The target was a transcriptional regulator from Burkholderiaceae.

Target sequence: MRSLNTRYRGFRLVASARADCDGLHAASVIIRKHGHPARSFNDLDLFHDDFDALQYATTWGRIWIEANVRSPALSQAASDR

Starting minibinder sequence: SRERIARRMLEREERRRREFEEAMEKLPPEVREKFERAIRAGAEEPELLALARRHPELYPAVMAYERWQIEERSARKAAERAAQ

Backbone model:
């Protein structure tokens, strides 16, 4: 499994690419901010290249943050979506 | 095997392209035009996110676009490997 750590608007994003048995890579992202519960979004999509999975997960996390900046719901369970 | 992988990736890229086109059709015409203009000008993710901040209805289309672009690059790489 490969991961990529980035920061965006005061959040930390940990993108990951998990290889499956078919040679595809599942994109996931964990979004963290100090003082808040982490949000985990798993199995966002599948890619043939781990780098592409990491890039997608990072972009997805940035868009999530843009849609939820100052949202009280940011602490909700990952399964709410 | 390389040819089968490349064909599978092409089929997936085509699905993502259709999803992007569908997302574009749902946009208000004036917002769609701004997004199309940005794409034609070569806007990258930071610029597209800045546009979506001003027009939040763009977020699904920006995501569909980015997914399609990533998979288009992946399909092209697979086709190049199959040609070798």
């Amino acid at each position: 499994m490969r991961s990529l750590n980035t920061r965006y608007r005061g959040f930390r994003l940990v993108a990951s690419a998990r290889a499956d048995c078919d040679g595809l890579h599942a994109a996931s992202v964990i979004i963290r901010k100090h003082g808040h519960p982490a949000r985990s979004f798993n199995d966002l999509d599948l890619f043939h290249d781990d780098f592409d999975a990491l890039q997608y997960a990072t972009t997805w996390g940035r868009i999530w943050i843009e849609a939820n900046v100052r949202s009280p719901a940011l602490s909700q369970a990952a399964s709410d979506r | 095997s390389r040819e089968r992988i490349a064909r599978r990736m092409l089929e997936r890229e085509e699905r993502r392209r259709r999803e992007f086109e569908e997302a574009m059709e749902k946009l208000p015409p004036e917002v769609r035009e701004k997004f199309e203009r940005a794409i034609r000008a070569g806007a990258e993710e930071p610029e597209l996110l800045a546009l979506a901040r001003r027009h939040p209805e763009l977020y699904p289309a920006v995501m569909a676009y980015e997914r399609w672009q990533i998979e288009e690059r992946s399909a092209r790489k697979a086709a190049e490997r199959a040609a070798q």

All structures and binding effects described here were computed, and none was measured.

The first trial put glutamate in place of the binder's Arg12 and alanine in place of its Arg76. This variant was predicted to bind better than the starting design and became the incumbent. Arg12, in helix 1, had made a salt bridge with target Asp45 and a hydrogen bond to the backbone of target Leu46; glutamate gave these up and brought a like charge near Asp45. Position 76 had no steady contact before or after. These local changes did not explain the gain, although binder Arg4 and Ile5 newly reached target Asp22.

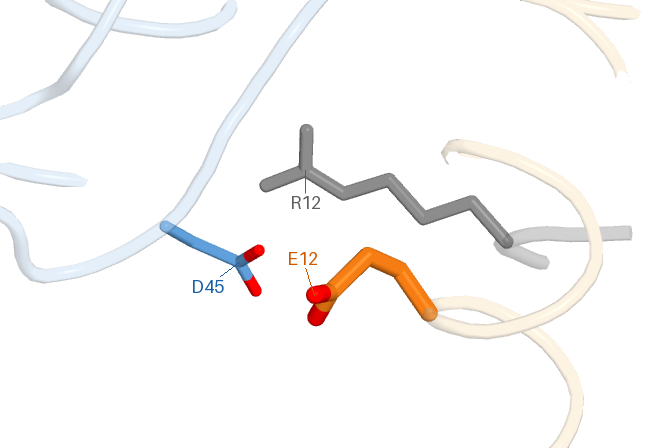
Glutamate in place of Arg12 near target Asp45, with the old binder laid onto the new pose, the old side chain gray, the new one orange and target residues blue. Throughout, dashed lines are the polar contacts of just the one model drawn; the discussion ignores those that don't recur across predictions.

The second trial changed helix 4, with glycine in place of binder Glu66 and leucine in place of Ile70. With these in place, predicted binding was far weaker than for the incumbent. Glycine lost the packing against target Thr59, and it also tends to destabilize helices. Ile70 had touched target Phe47, Asp52, Gln55 and Tyr56, whereas leucine kept only the aromatic residues. Either substitution could have contributed.

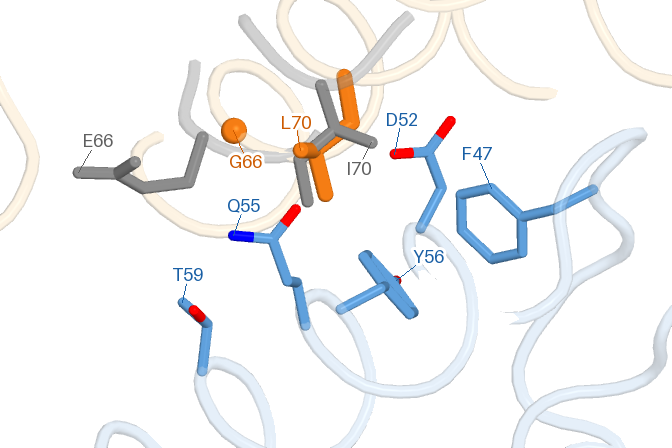
Leucine in place of Ile70 and glycine in place of Glu66, with target Phe47, Asp52, Gln55, Tyr56 and Thr59.

The third trial combined tyrosine in place of binder Glu45 with leucine in place of Ile70. The computed outcome was a less stable complex. Glu45, in helix 3, had hydrogen-bonded to target Thr59 and formed a salt bridge with target Arg62. Tyrosine, lacking the charge, made neither interaction and only grazed target Gln55, while Leu70 lost touch with that same glutamine.

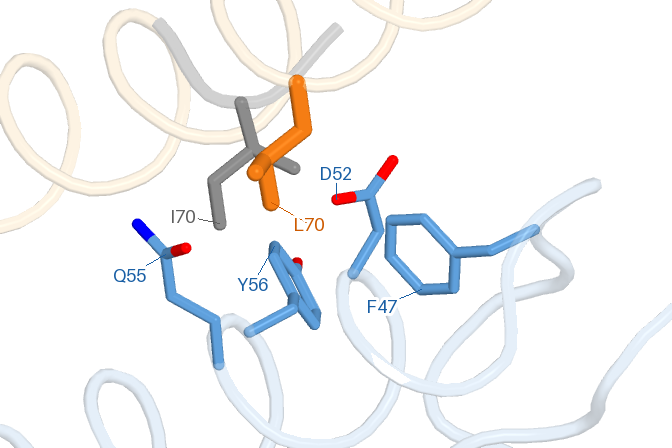
Leucine in place of Ile70, with target Phe47, Asp52, Gln55 and Tyr56.

Next came tyrosine in place of binder Leu49 and alanine in place of Arg67. The model expected binding to fall sharply and could not place the binder reliably. Leu49 had only brushed target Tyr8, Arg62 and Ile63. Arg67, in helix 4, had lain against target Phe47 and Tyr56, paired with Asp45 and hydrogen-bonded to the Leu46 backbone. Alanine is too short for such work, although the bulkier tyrosine may also have interfered.

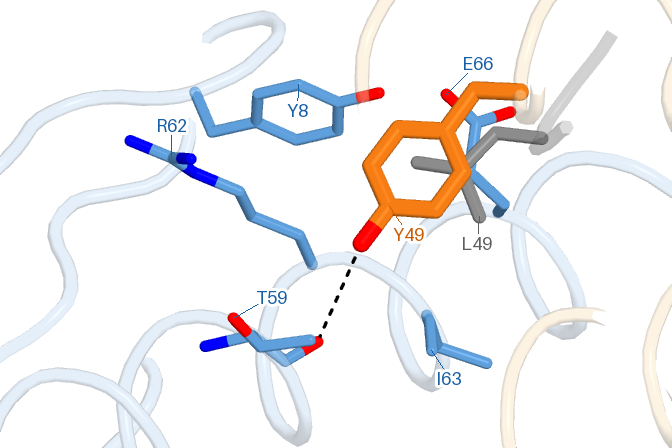
Tyrosine in place of Leu49, with target Tyr8, Thr59, Arg62, Ile63 and Glu66.

The fifth trial used tryptophan in place of binder Met9 and histidine in place of Ile70. The modelled complex held together far less tightly than the incumbent's. The flexible methionine had packed against target Leu24, Leu46 and His48, but tryptophan retained only His48. Histidine kept the polar neighbours, target Asp52 and Gln55, and lost Phe47 and Tyr56. Both positions thus gave up hydrophobic packing, a plausible cause.

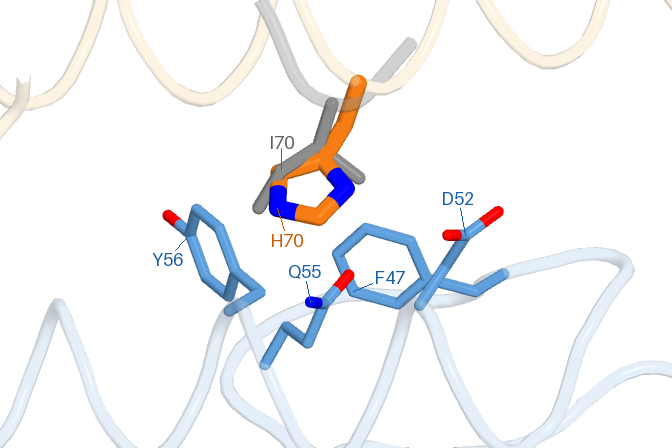
Histidine in place of Ile70, with target Phe47, Asp52, Gln55 and Tyr56.

Bearing phenylalanine in place of Arg4 and serine in place of Met63, the binder of the sixth trial was predicted to bind much less strongly, and its position on the target became uncertain. Arg4 had formed a salt bridge with target Asp22, which phenylalanine cannot do. Met63, in helix 4, had rested on target Tyr56, Trp60 and Ile63, a hydrophobic patch that a small polar serine would probably cover poorly.

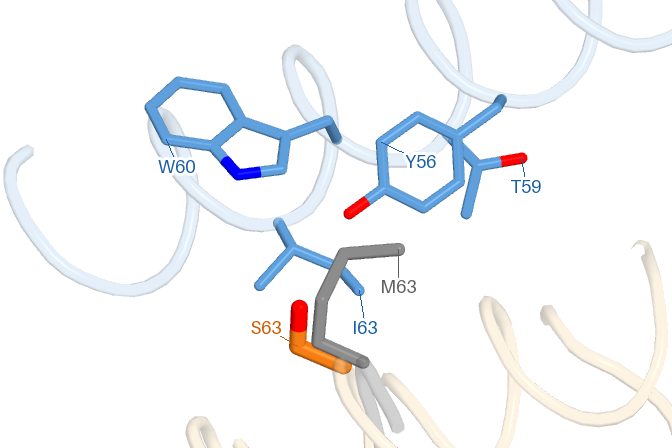
Serine in place of Met63, with the variant laid onto the earlier design's pose beside target Tyr56, Thr59, Trp60 and Ile63.

The seventh trial made a single substitution, glutamine in place of binder Arg67. This variant was predicted to bind far worse, again without a dependable pose. Glutamine can donate hydrogen bonds, but it is shorter than arginine and neutral. Arginine's combination of a charge for target Asp45 and a long side chain for Phe47 and Tyr56 therefore seemed important.

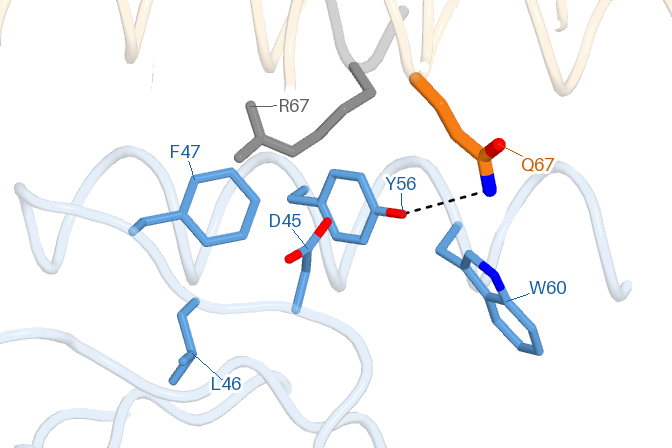
Glutamine in place of Arg67, with target Asp45, Leu46, Phe47, Tyr56 and Trp60.

With glutamate in place of binder Arg16, the eighth trial's predicted binding was far weaker than the incumbent's. The salt bridge to target Asp45 disappeared, the binder shifted, and glutamate paired with target Arg81 instead. Binder Arg8 also lost its salt bridges to target Asp20 and Asp22. With Glu12 already near Asp45, another negative charge on helix 1 may have been more than this acidic surface tolerated.

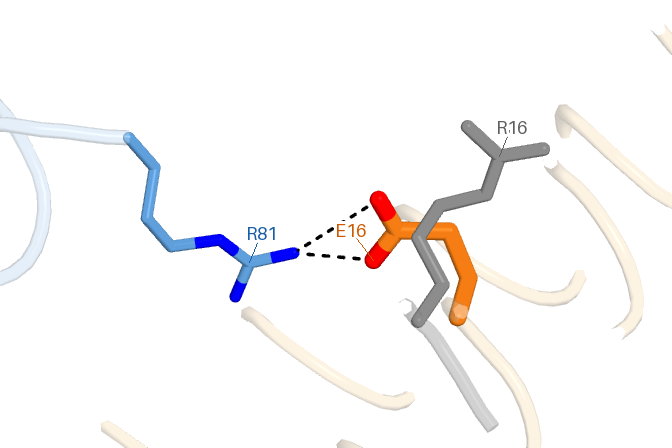
Glutamate in place of Arg16 with target Arg81, the old binder laid onto the new pose.

The ninth trial put leucine in place of binder Met63. The computed outcome was a much more stable complex, and this design became the incumbent. Leucine packed against the same target residues, Tyr56, Trp60 and Ile63, so the contacts alone did not explain the gain. Being branched and less flexible, it may have fitted the patch at a lower cost in mobility. Elsewhere, binder Arg73 regained a hydrogen bond to target Gln55, while Arg4 and Ile5 lost their contacts.

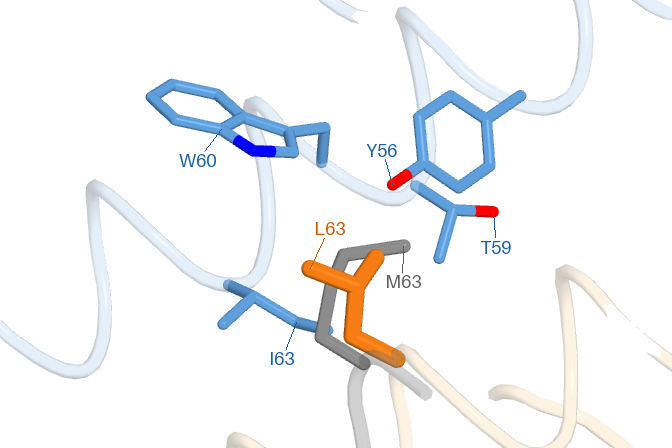
Leucine in place of Met63, with target Tyr56, Thr59, Trp60 and Ile63.

For arginine in place of binder Glu45 and glutamine in place of Tyr59, the model expected binding to fall steeply. Arginine kept the contacts with target Thr59, but its reversed charge ended the salt bridge with target Arg62. Glutamine, lacking tyrosine's broad ring, still touched target Ile63 but traded target Glu66 for Ala67. The binder's Leu63 also came away from target Tyr56.

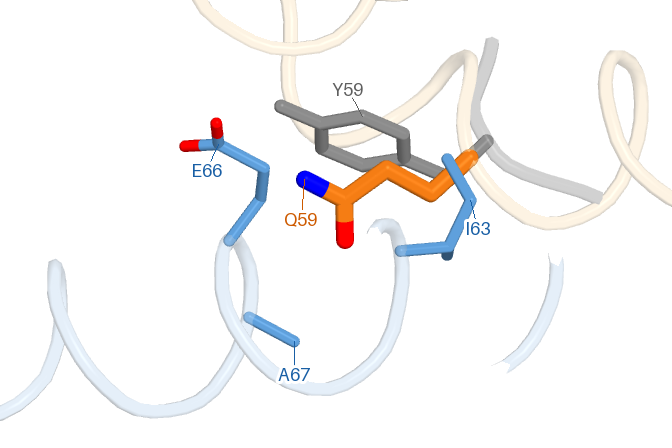
Glutamine in place of Tyr59, with target Ile63, Glu66 and Ala67.

The eleventh trial tested lysine in place of binder Met9 and leucine in place of Ile70. The modelled complex was less tight than the incumbent's. Lysine packed against target His48, as methionine had, while leucine gained target Gln55 but lost Phe47. Each variant carrying Leu70 had fared worse, suggesting that isoleucine's shape suited the site, though leucine was never tested alone.

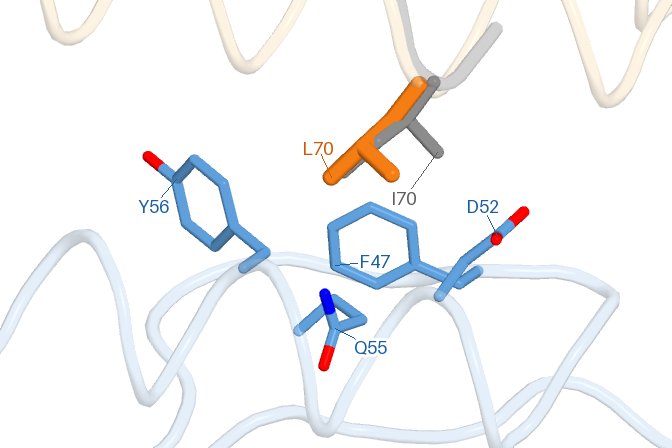
Leucine in place of Ile70, with target Phe47, Asp52, Gln55 and Tyr56.

Bearing glutamine in place of both Glu71 and Arg73, the next binder was predicted to bind more strongly and became the incumbent. Glu71 had only grazed target His48, and in the starting design it had sat near the like-charged target Asp45. The neutral Gln71 hydrogen-bonded to that aspartate and to the Leu46 backbone, and packed against Phe47. Gln73 kept the hydrogen bond to target Gln55 and added bonding and packing with Asp52. Amides, which both donate and accept hydrogen bonds, appeared to suit this region, although the credit could not be divided.

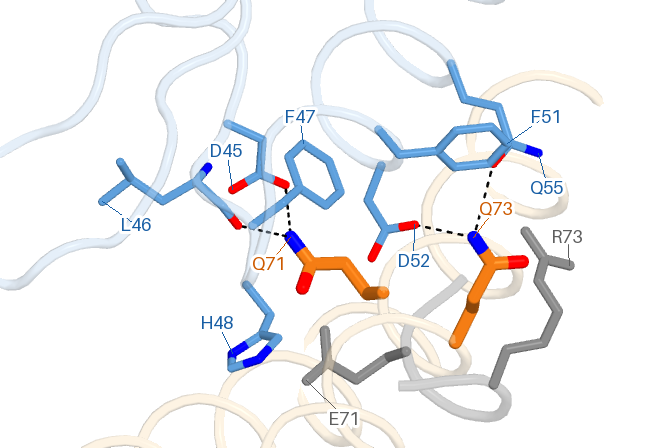
Glutamine in place of Arg73 and Glu71, with target Asp45, Leu46, Phe47, His48, Phe51, Asp52 and Gln55.

The thirteenth trial put phenylalanine in place of binder Tyr59 and asparagine in place of Gln71. This variant was predicted to bind far worse. Phenylalanine still packed against target Glu66 and Ala67, and added Ile63, but had no hydroxyl to bond with Glu66. Asparagine, shorter than glutamine by a methylene group, made no lasting contact. The amide at position 71 apparently needed enough length to reach the target's strand.

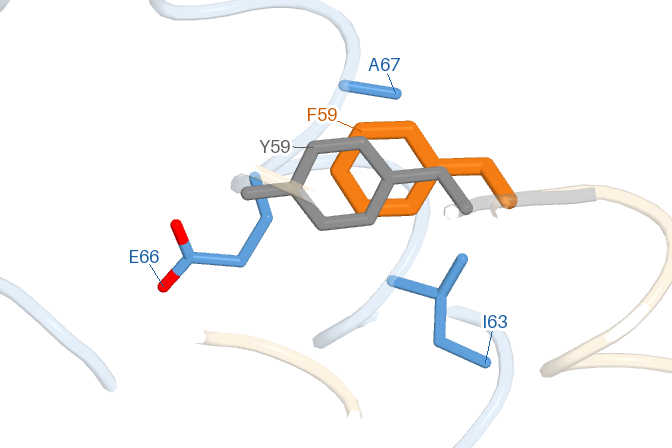
Phenylalanine in place of Tyr59, with target Ile63, Glu66 and Ala67.

With valine in place of both Arg8 and Arg67 of the binder, predicted binding was weaker than for the incumbent. Val8 lost the salt bridge to target Asp22 and scarcely reached Leu24. Val67 still packed against target Tyr56 but lost the Asp45 salt bridge and a hydrogen bond to the Leu44 backbone. A hydrophobic side chain thus seemed to cover only part of arginine's role.

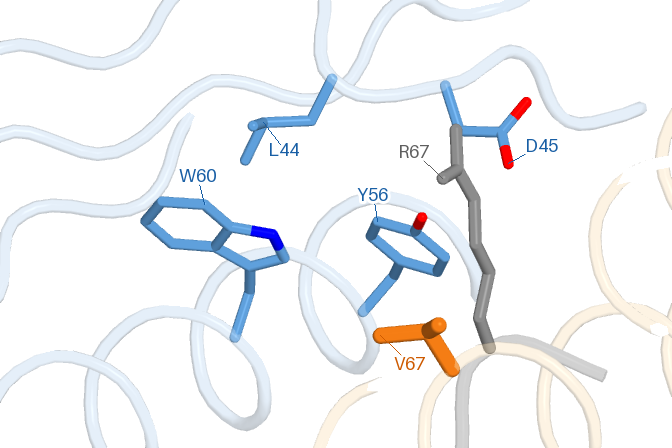
Valine in place of Arg67, with target Leu44, Asp45, Tyr56 and Trp60.

The fifteenth trial put serine in place of binder Arg54, in helix 3. The computed outcome was a less stable complex. Neither residue touched the target steadily, so direct contacts offered no explanation. Binder Arg4 and Arg8 lost their salt bridges to target Asp22, but the Arg4 bridge had also vanished in the Leu63 variant, which improved.

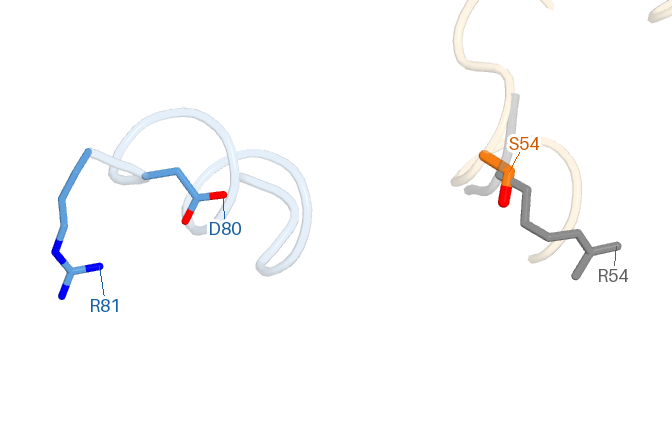
Serine in place of Arg54, with target Asp80 and Arg81.

For leucine in place of binder Met9 and asparagine in place of Lys77, the model expected binding to fall a long way. Leucine touched target His48 instead of Leu24 and Phe47. Lys77 had formed salt bridges with target Asp49 and Asp52, whereas asparagine kept the packing on His48 and offered only a hydrogen bond to Asp49. Removing a positive charge from this acidic patch probably contributed.

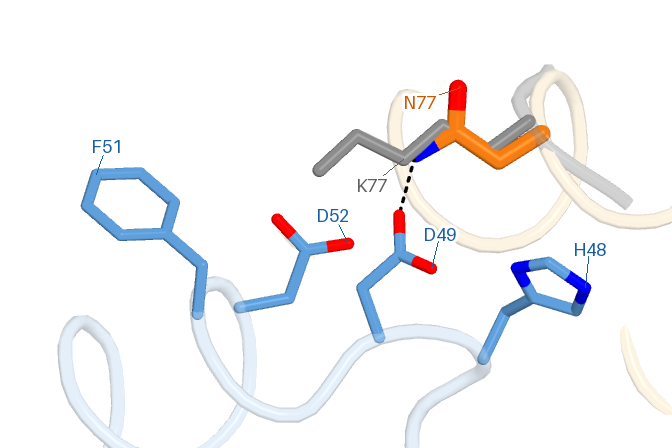
Asparagine in place of Lys77, with target His48, Asp49, Phe51 and Asp52.

The seventeenth trial used glycine in place of binder Arg67 and glutamate in place of Ala78. The modelled complex was far less tight than the incumbent's. Glycine lost the contacts with target Leu44 and Asp45 and hardly met Tyr56, and the neighbouring binder Gln71 lost its hydrogen bonds too. Glu78 hydrogen-bonded to target His48, where alanine had packed, but this evidently did not make up the loss.

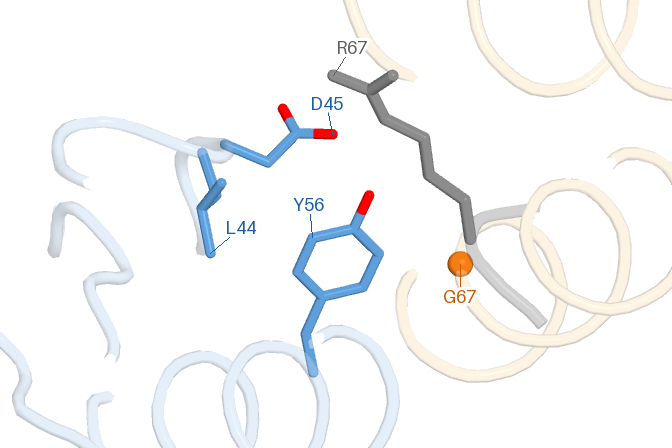
Glycine in place of Arg67, with target Leu44, Asp45 and Tyr56.

The best design overall came from the twelfth trial and carried Glu12, Leu63, Gln71, Gln73 and Ala76. It was predicted to bind far better than the starting design, with a confidently modelled interface.

Final sequence: SRERIARRMLEEEERRRREFEEAMEKLPPEVREKFERAIRAGAEEPELLALARRHPELYPAVLAYERWQIQEQSAAKAAERAAQ

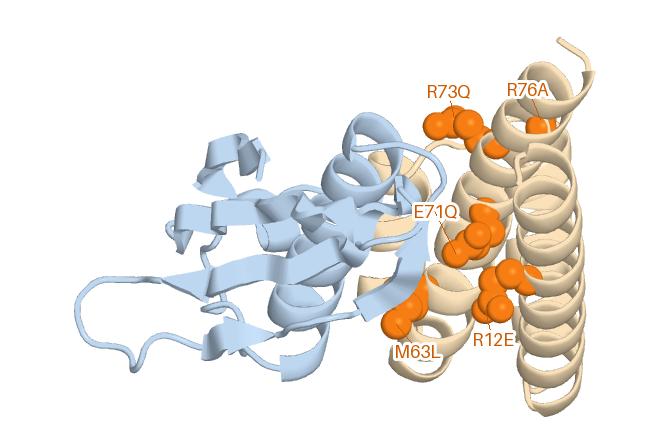
The whole final complex, with the target pale blue, the binder pale orange and the side chains that differ from the start as orange spheres.

Taken together, the predictions favored an interface carried mainly by binder helix 4. Its hydrophobic centre was leucine at position 63, against target Tyr56, Trp60 and Ile63, and isoleucine at 70, against target Phe47 and Tyr56. Around this centre, the target's acidic residues favored long, positively charged partners: binder Arg67 and Arg16 for Asp45, and probably Lys77 for Asp49 and Asp52. Paired substitutions also supported glutamines at binder positions 71 and 73 for hydrogen bonding, Tyr59 facing target Glu66, Glu45 facing target Arg62, and a flexible methionine at 9.

The changes to avoid were shortening or neutralizing binder Arg67 and reversing the charge of Arg16, and, less certainly, putting polar residues at 63 or 70 or glycine within helix 4. Charge matching was not an absolute rule, since the best design kept binder Glu12 beside target Asp45. Nor were positions outside the interface automatically free to change, as serine in place of binder Arg54 showed.